Student: The target is a ParB/Sulfiredoxin domain-containing protein from Pseudomonadaceae.

Its sequence: MTHATAIQTNKLIGNRRRPAPPSQAKVAAMVDSIRTLGRIVEPLVVRPVAGGLYEIVQGETRWMAAKQLNIEIIPVQVIPFDDHESSIVSVIGNLNREAIQPSEVVTWLESAVSEFGVNAAEIVMEMLPALREIAASHPEQKDRINAILLSCGVEQDEGNTDEA

The starting minibinder: SKEYLEKVAKNEILIKMIALGKFLDSIAEFERENPDAEEKKKDIEEAKKELKELRKEVREGYLNPEEFSRNNFIIKLLKIIRLHRRIMQ

Modelled complex:
């Protein structure tokens, strides 16, 4: 595991594979966090690119907050990702959870139950409030959610669930 | 709603679990289709080991989010991507 080093903030460039920059609300919250803690605690993950610059793989919100606070040097982990690796890592590491459809959440939990069996029960229990909210707001997912809960030994709390 | 969004935010780790599962499925399919790929055996066993360990770390991070490091996830994911690429070549 690569240890952190210090890099000038102006040597970093944004991640070209990120579909949108971090929201201003996220950046503002990060600024407040950095002010409270007095430093950037978790290093950014960056990769070397041409011109002596570094492309951000993880931590664009911290970078934008650092610029707003006029922090000249920030902690990074430099890892030599190629373009393909960076693209995959950025997609998986920065997925926009608000764009995830309720059916996708249910599908992913079905996969977890299928693969881990009873060991998936802890994950399902942690997601129970979200699953119940999905079942209420997306009735077409209700039977799938009830099957997930049944396979983990969780009682369905919506009373009569007899469906055709 | 605000409560819905907060609860869905926890599923970031679940998404990571499922993405790692797809790597395992891809390797299993390769093994089924290429049972005599002796030159890939070492990379396959290492990839399976790394995937199982990282999926365990992600699951534990869901239960104890304060102990989960996104940077560590990315570094280990890179290793898996490299192994997977070598297997599929």
């Amino acid at each position: 595991m690569t240890h952190a080093t210090a890099i000038q903030t102006n040597k970093l460039i944004g991640n070209r594979r990120r579909p949108a920059p971090p929201s201003q609300a996220k950046v503002a919250a990060m600024v407040d966090s950095i002010r409270t803690l007095g430093r950037i605690v978790e290093p950014l993950v960056v990769r070397p690119v041409a011109g002596g610059l570094y492309e951000i793989v993880q931590g664009e919100t911290r970078w934008m907050a650092a610029k707003q606070l006029n922090i000249e040097i920030i902690p990074v982990q430099v890892i030599p990702f190629d373009d393909h690796e960076s693209s995959i890592v950025s997609v998986i590491g920065n997925l926009n959870r608000e764009a995830i459809q309720p059916s996708e959440v249910v599908t992913w939990l079905e996969s977890a139950v299928s693969e881990f069996g009873v060991n998936a029960a802890e994950i399902v229990m942690e997601m129970l409030p979200a699953l119940r909210e999905i079942a209420a707001s997306h009735p077409e997912q209700k039977d799938r959610i009830n099957a997930i809960l049944l396979s983990c030994g969780v009682e369905q709390d919506e009373g009569n669930t007899d469906e055709a | 709603s605000k409560e819905y969004l907060e609860k869905v935010a926890k599923n970031e780790i679940l998404i990571k679990m499922i993405a790692l599962g797809k790597f395992l499925d891809s390797i299993a399919e390769f093994e089924r289709e290429n049972p005599d790929a002796e030159e890939k055996k070492k990379d396959i066993e290492e990839a399976k080991k790394e995937l199982k360990e990282l999926r365990k770390e992600v699951r534990e991070g869901y239960l104890n989010p304060e102990e989960f490091s996104r940077n560590n996830f990315i570094i280990k994911l890179l290793k898996i991507i490299r192994l997977h690429r070598r297997i599929m070549q």

Tutor: All structures and outcomes discussed here are computed predictions, not measurements.

Student: What happens in the first step, with Y4R and I75W in the binder?

Tutor: Tyr4, in helix 1, has no consistent target contact, while Ile75, in helix 3, rests against target Ile79. The pair scores below the starting design, which remains the parent, the best design so far. No reliable binding arrangement emerges. Tryptophan may be too bulky beside Ile79, but either mutation could be responsible.

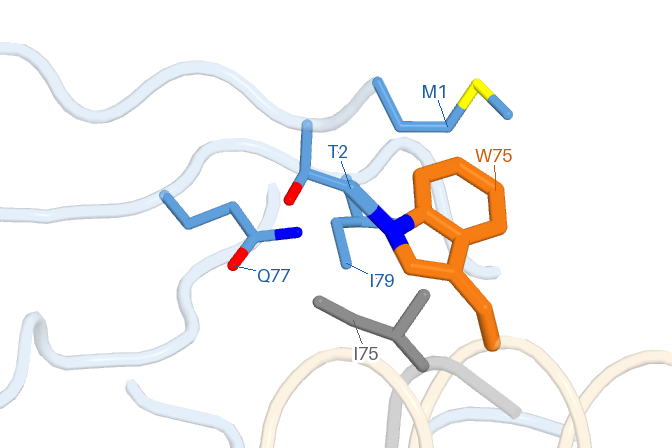
I75W near target Met1, Thr2, Gln77 and Ile79, with the old side chain gray, the new one orange and target residues blue. Throughout, dashed lines are the polar contacts of just the one model drawn; the description keeps to bonds found in a majority of the models.

Student: What about Y4F with L78V?

Tutor: Tyr4 has no regular partner, but Leu78, in helix 3, lies against target Phe81 and Glu85. This step is predicted to destabilize the complex, and the binder's placement becomes uncertain. The shorter valine might fail to reach those residues, though its effect isn't isolated.

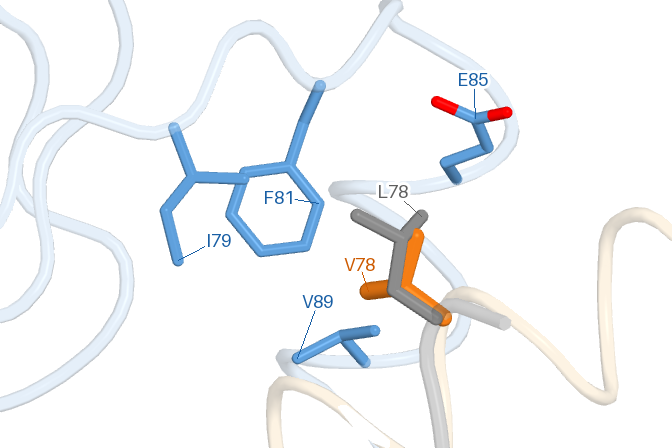
L78V, overlaid on the parent's pose, near target Ile79, Phe81, Glu85 and Val89.

Student: And N71S alone?

Tutor: Asn71, in helix 3, touches target Glu42 and Val45 and hydrogen-bonds to Gln77 and the backbone of Pro43. The variant scores about level with the parent and isn't kept. The binder shifts, and Ser71 hydrogen-bonds to Glu42, which may make up for the lost contacts.

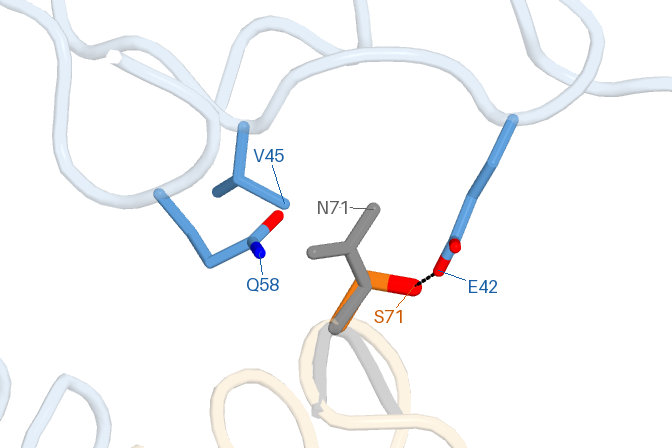
N71S beside target Glu42, Val45 and Gln58, with the parent overlaid on the new pose.

Student: How does A19W fare?

Tutor: Ala19, in helix 1, sits against target Ile92. Predicted stability is essentially unchanged, so alanine stays. In a shifted pose, Trp19 reaches target Ala112 and Phe116 as well as Ile92, and binder Phe73 meets target Gly93. Accommodating the ring may cost as much as the added packing gains.

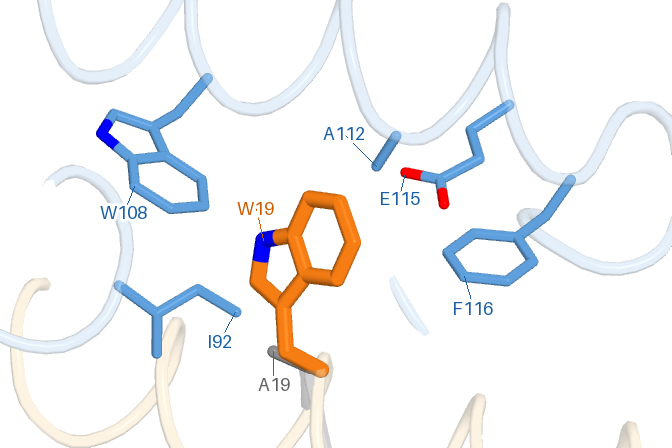
A19W among target Ile92, Trp108, Ala112 and Phe116.

Student: What does Y4W do?

Tutor: It replaces the helix 1 tyrosine that lacks a steady partner. The two designs score about alike, and the parent stands. Trp4 does contact target Pro102, Glu133 and Ile134, so the contacts alone don't explain the flat result.

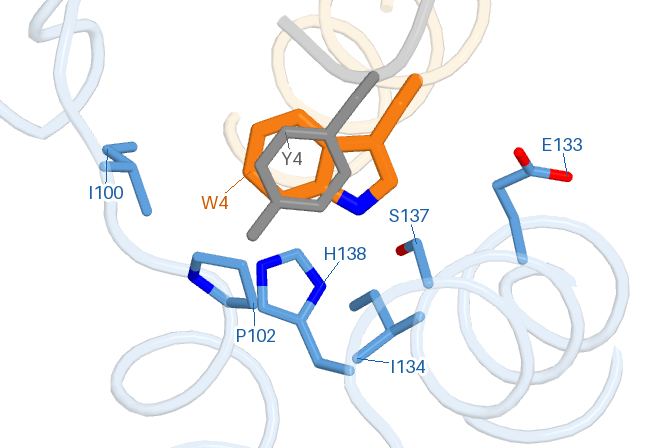
Y4W near target Pro102, Glu133 and Ile134.

Student: Suppose E12D and I75Q come together?

Tutor: Glu12, in helix 1, lies against target Arg97 and forms a salt bridge with it, while Ile75 touches target Ile79. The combination scores below the parent, with no dependable pose. Aspartate shortens the reach of the charge, and glutamine puts a polar group against a hydrophobic partner. Either could matter.

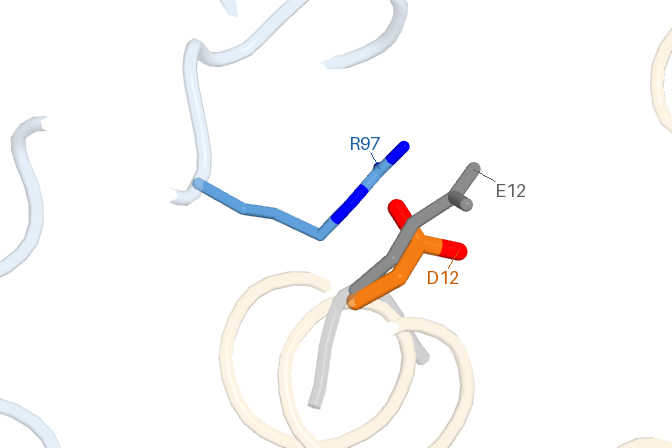
E12D, overlaid on the parent's pose, beside target Arg97.

Student: What comes of R55Y with I81N?

Tutor: Arg55, in helix 2, makes a salt bridge with target Glu115 and leans on Phe116. Ile81, in helix 3, meets target Ile88. Together the mutations are predicted to destabilize the complex, and the binder can't be placed with confidence. Removing a charge pair, a hydrophobic contact or both could account for that.

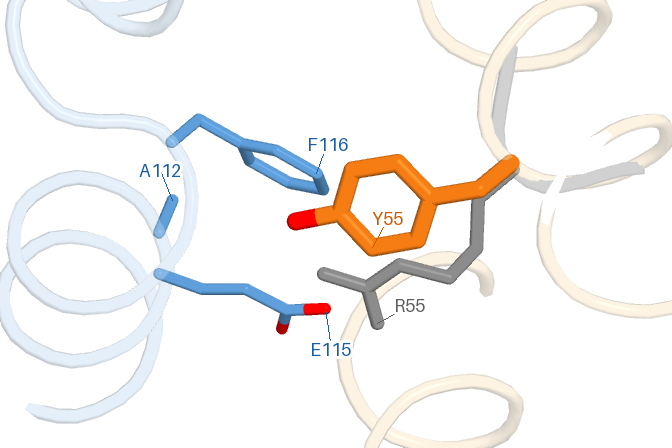
R55Y, overlaid on the parent's pose, near target Ala112, Glu115 and Phe116.

Student: And R55Y by itself?

Tutor: Here Arg55 gives up target Glu115 and Phe116 while binder Ile81 stays. The result is roughly a tie, so the parent is retained. Tyr55 finds no lasting partner, which suggests that the salt bridge is dispensable and points to I81N, alone or in combination, as the previous step's problem.

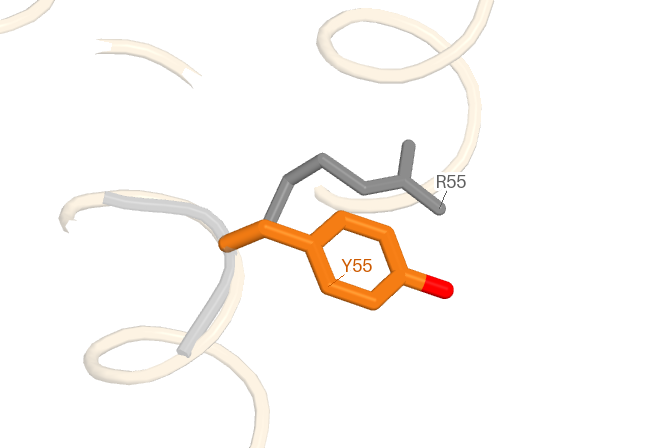
R55Y, with no target residue close enough to be drawn.

Student: How about Y4M?

Tutor: Again, Tyr4 has no stable contact to lose. Methionine makes no appreciable difference to the prediction and isn't adopted. It doesn't engage the target either. Tolerance of both methionine and tryptophan casts suspicion on I75W and L78V in the first two steps, although Y4R and Y4F aren't tested alone.

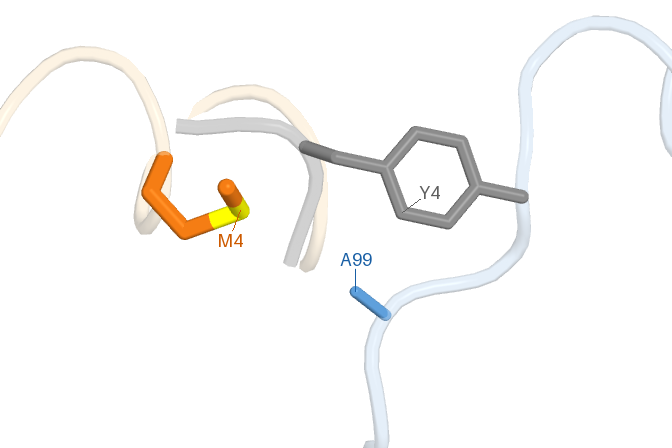
Y4M near target Ala99.

Student: What happens with N71I?

Tutor: Asn71 hydrogen-bonds to target Gln77 and the Pro43 backbone, alongside Glu42 and Val45. Isoleucine scores below the parent and yields no trustworthy pose. Its branched hydrocarbon side chain can't form hydrogen bonds, which may be why it fails where serine is tolerated.

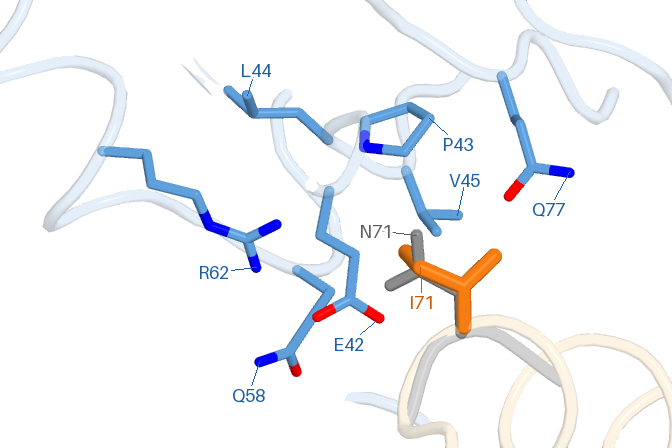
N71I, overlaid on the parent's pose, among target Glu42, Pro43, Val45 and Gln77.

Student: And N71W?

Tutor: This replaces the same asparagine, with its bonds to target Pro43 and Gln77. It too is predicted to destabilize the complex, leaving the pose unresolved. Tryptophan can donate a hydrogen bond, but from a large, rigid ring. Taken together, the substitutions suggest that this site suits a small polar side chain.

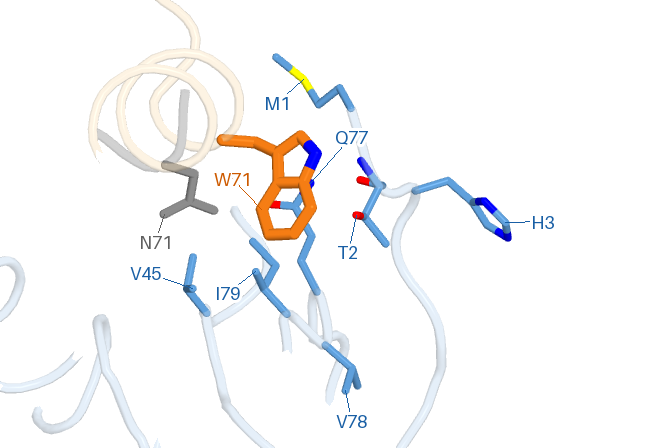
N71W, overlaid on the parent's pose, near target Val45, Gln77 and Ile79.

Student: What about E12D with I15V, both in helix 1?

Tutor: Glu12 pairs with target Arg97, and Ile15 nestles against target Leu95, Ile100 and Trp108. The variant scores on a par with the parent, which stays. Asp12 loses the salt bridge and only grazes target Gly93, while Val15 keeps Ile100 and Trp108. The binder moves, bringing its Leu14, Met17 and Asp25 against target Ala130, Met127 and Phe116, respectively. Those gains may balance the losses.

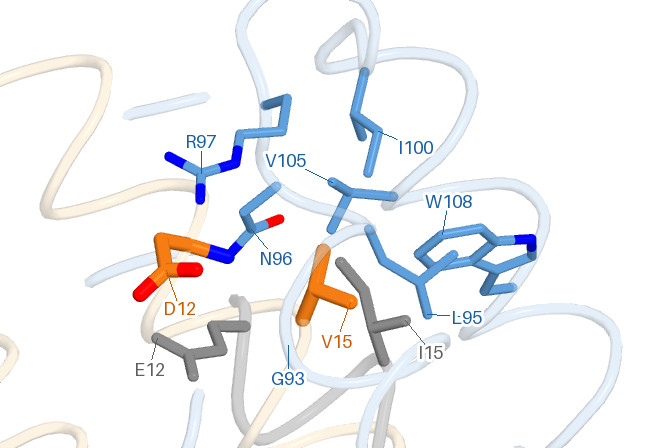
I15V and E12D near target Gly93, Leu95, Arg97, Ile100 and Trp108.

Student: What does E29R do?

Tutor: Glu29, in helix 1, has no persistent contact with the target. The mutation scores far above the parent, and this variant becomes the new parent. Arg29 hydrogen-bonds to the backbone of target Glu115, and the pose shifts. Binder Val8 now meets target Ala99, and binder Asn11 touches target Ile100 and hydrogen-bonds to its backbone, while binder Ile15 leaves target Leu95. Replacing a negative charge with a positive one near an acidic residue plausibly helps the whole helix settle differently.

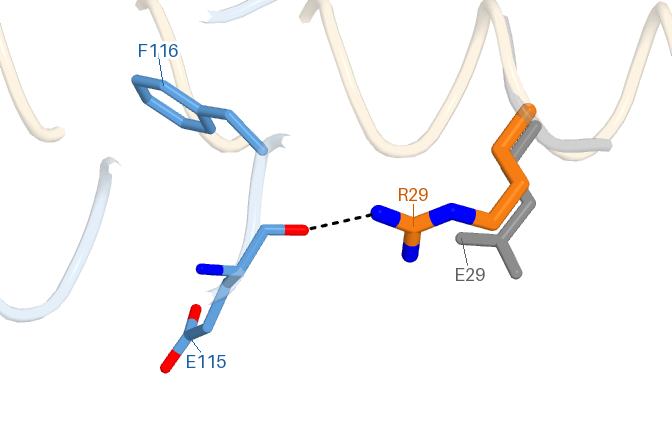
E29R beside target Glu115 and Phe116, with the previous binder overlaid on the new pose.

Student: How does I74V fare on that parent?

Tutor: Ile74, in helix 3, contacts target Gln58, Phe81 and Val89. Valine is predicted to destabilize the complex, so isoleucine stays. Val74 touches target Val45 and Val89 in a shifted pose. Binder Ile15 gains target Leu95 and Asn96, and binder Ser69 hydrogen-bonds to target Glu42. However, binder Val8 loses target Ala99, and binder Asn11 stops packing against target Ile100 and Val105. In this background, the losses may outweigh the gains.

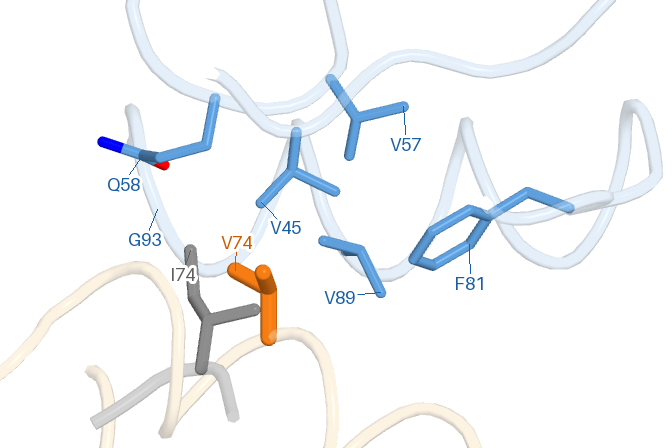
I74V among target Val45, Gln58, Phe81 and Val89.

Student: And F23Y?

Tutor: Phe23, in helix 1, only brushes target Ile88 and Ile92. This step scores below the parent and is set aside. Tyr23 skims Ile88, and binder Ile15 regains target Leu95, but binder Val8 leaves target Ala99 and binder Lys22 loses its salt bridge to target Glu115. The local contacts explain little, so the cost may lie in those distant changes.

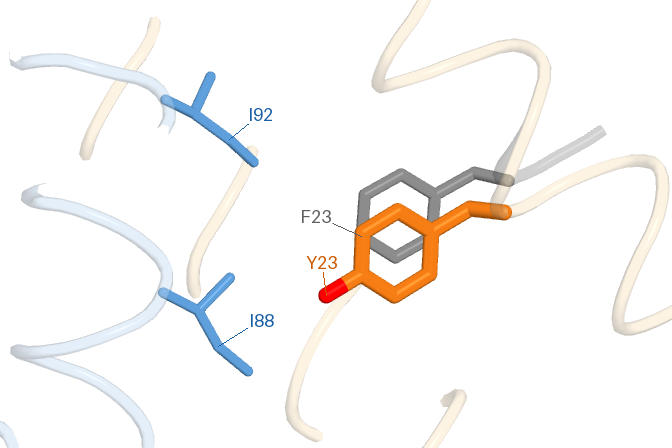
F23Y beside target Ile88 and Ile92.

Student: What about D25L?

Tutor: Asp25, in helix 1, lies against target Phe116 and Asn119. Leucine is predicted to stabilize the complex and joins Arg29 in the new parent. Leu25 fits against target Ala112, Phe116 and Ile123, a hydrophobic patch that probably suits it better than a carboxylate, which is costly to strip of water. Binder Ile18 gains target Val105, and binder Lys22 gains target Trp108. Binder Asn11 trades packing with target Ile100 and Val105 for Ala99, which binder Val8 releases.

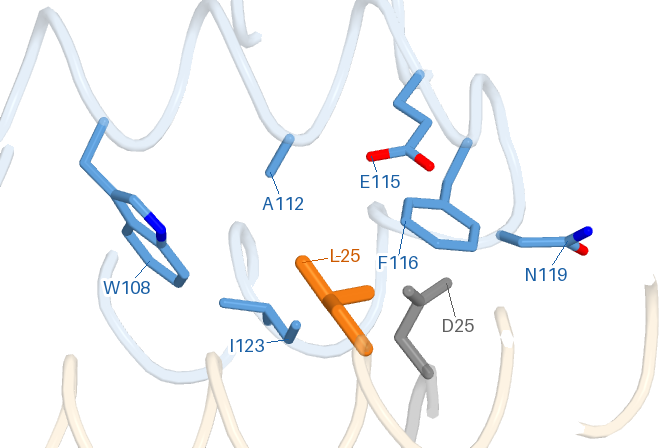
D25L among target Ala112, Phe116, Asn119 and Ile123.

Student: What if F23Y and I74V now go in together?

Tutor: In this parent, Phe23 makes only glancing contact with target Ile92, and Ile74 touches target Gln58, Phe81 and Val89. The pair scores above the parent, and both mutations are carried forward. Tyr23 lightly touches target Ile88 and Ile92, while Val74 sits against target Val45 and Val89. These contacts resemble those of the unfavorable single mutations and don't explain the reversal. The two may depend on each other, on binder Leu25, or on both, so neither gets the credit alone.

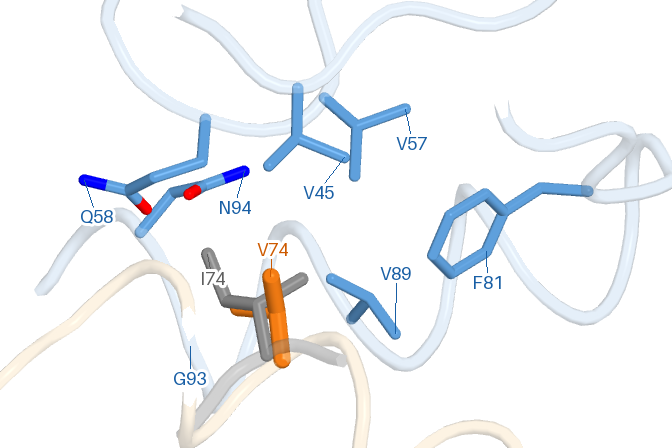
I74V near target Val45, Gln58, Phe81, Val89 and Asn94.

Student: How does I81W fare?

Tutor: Ile81, in helix 3, rests on target Ile88. Tryptophan scores below the parent and isn't kept. Trp81 touches target Glu85 as well as Ile88, but binder Leu14, Ala19 and Leu77 lose target Ile100, Ile92 and Val89, respectively. The bulky ring may loosen packing along both helices.

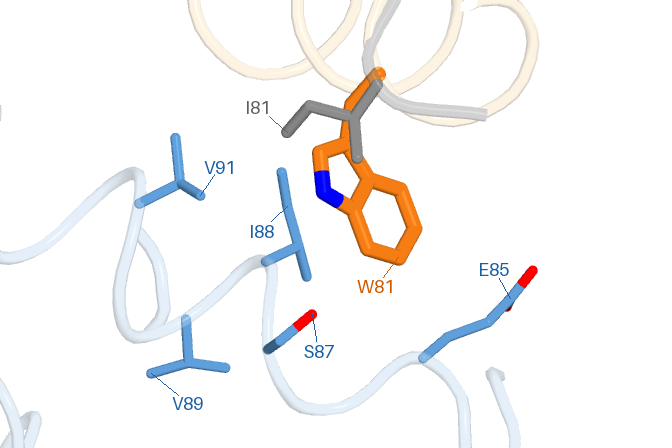
I81W near target Glu85, Ile88 and Val89.

Student: Which design is best overall?

Tutor: The one carrying F23Y, D25L, E29R and I74V. It scores far above the start, and its interface is predicted with confidence.

Its sequence: SKEYLEKVAKNEILIKMIALGKYLLSIARFERENPDAEEKKKDIEEAKKELKELRKEVREGYLNPEEFSRNNFVIKLLKIIRLHRRIMQ

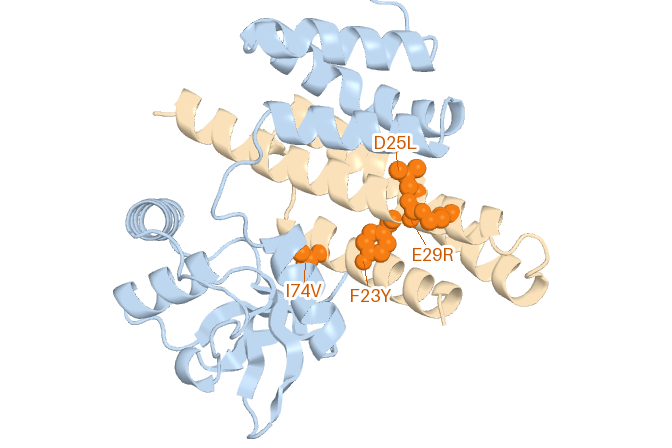
The whole final complex, with the target pale blue, the binder pale orange and side chains that differ from the start as orange spheres.

Student: So what does this target want from a binder?

Tutor: The predictions favor hydrophobic packing bordered by positive charges that meet the target's acidic residues. On helix 1, the clearest preferences are leucine at 25, against target Ala112, Phe116 and Ile123, and arginine at 29, which in the final model forms a salt bridge with target Glu115. Binder Leu14, Ile15 and Ile18 cover the patch around target Ile100, Val105 and Trp108. From helix 2, Arg55 and Arg59 pair with target Glu122 and Glu126, though the charge at 55 appears dispensable in the starting design.

On helix 3, the predictions favor a small hydrogen-bonding residue at 71, facing target Glu42 and Pro43. Aliphatic side chains at 74, 75, 77, 78 and 81 cover target Val45, Ile79, Phe81, Ile88, Val89 and Ile92, while binder Arg82 and Arg85 supply salt bridges to the acidic patch of target Asp82 and Glu85.

They disfavor isoleucine or tryptophan at 71 and tryptophan at 81. Paired mutations also warn, less firmly, against polar residues at 75 or 81, extra bulk at 75 and a shorter side chain at 78. Added contacts alone don't ensure a predicted gain, and Tyr23 and Val74 are favored only as a pair, in a binder that already has Leu25 and Arg29.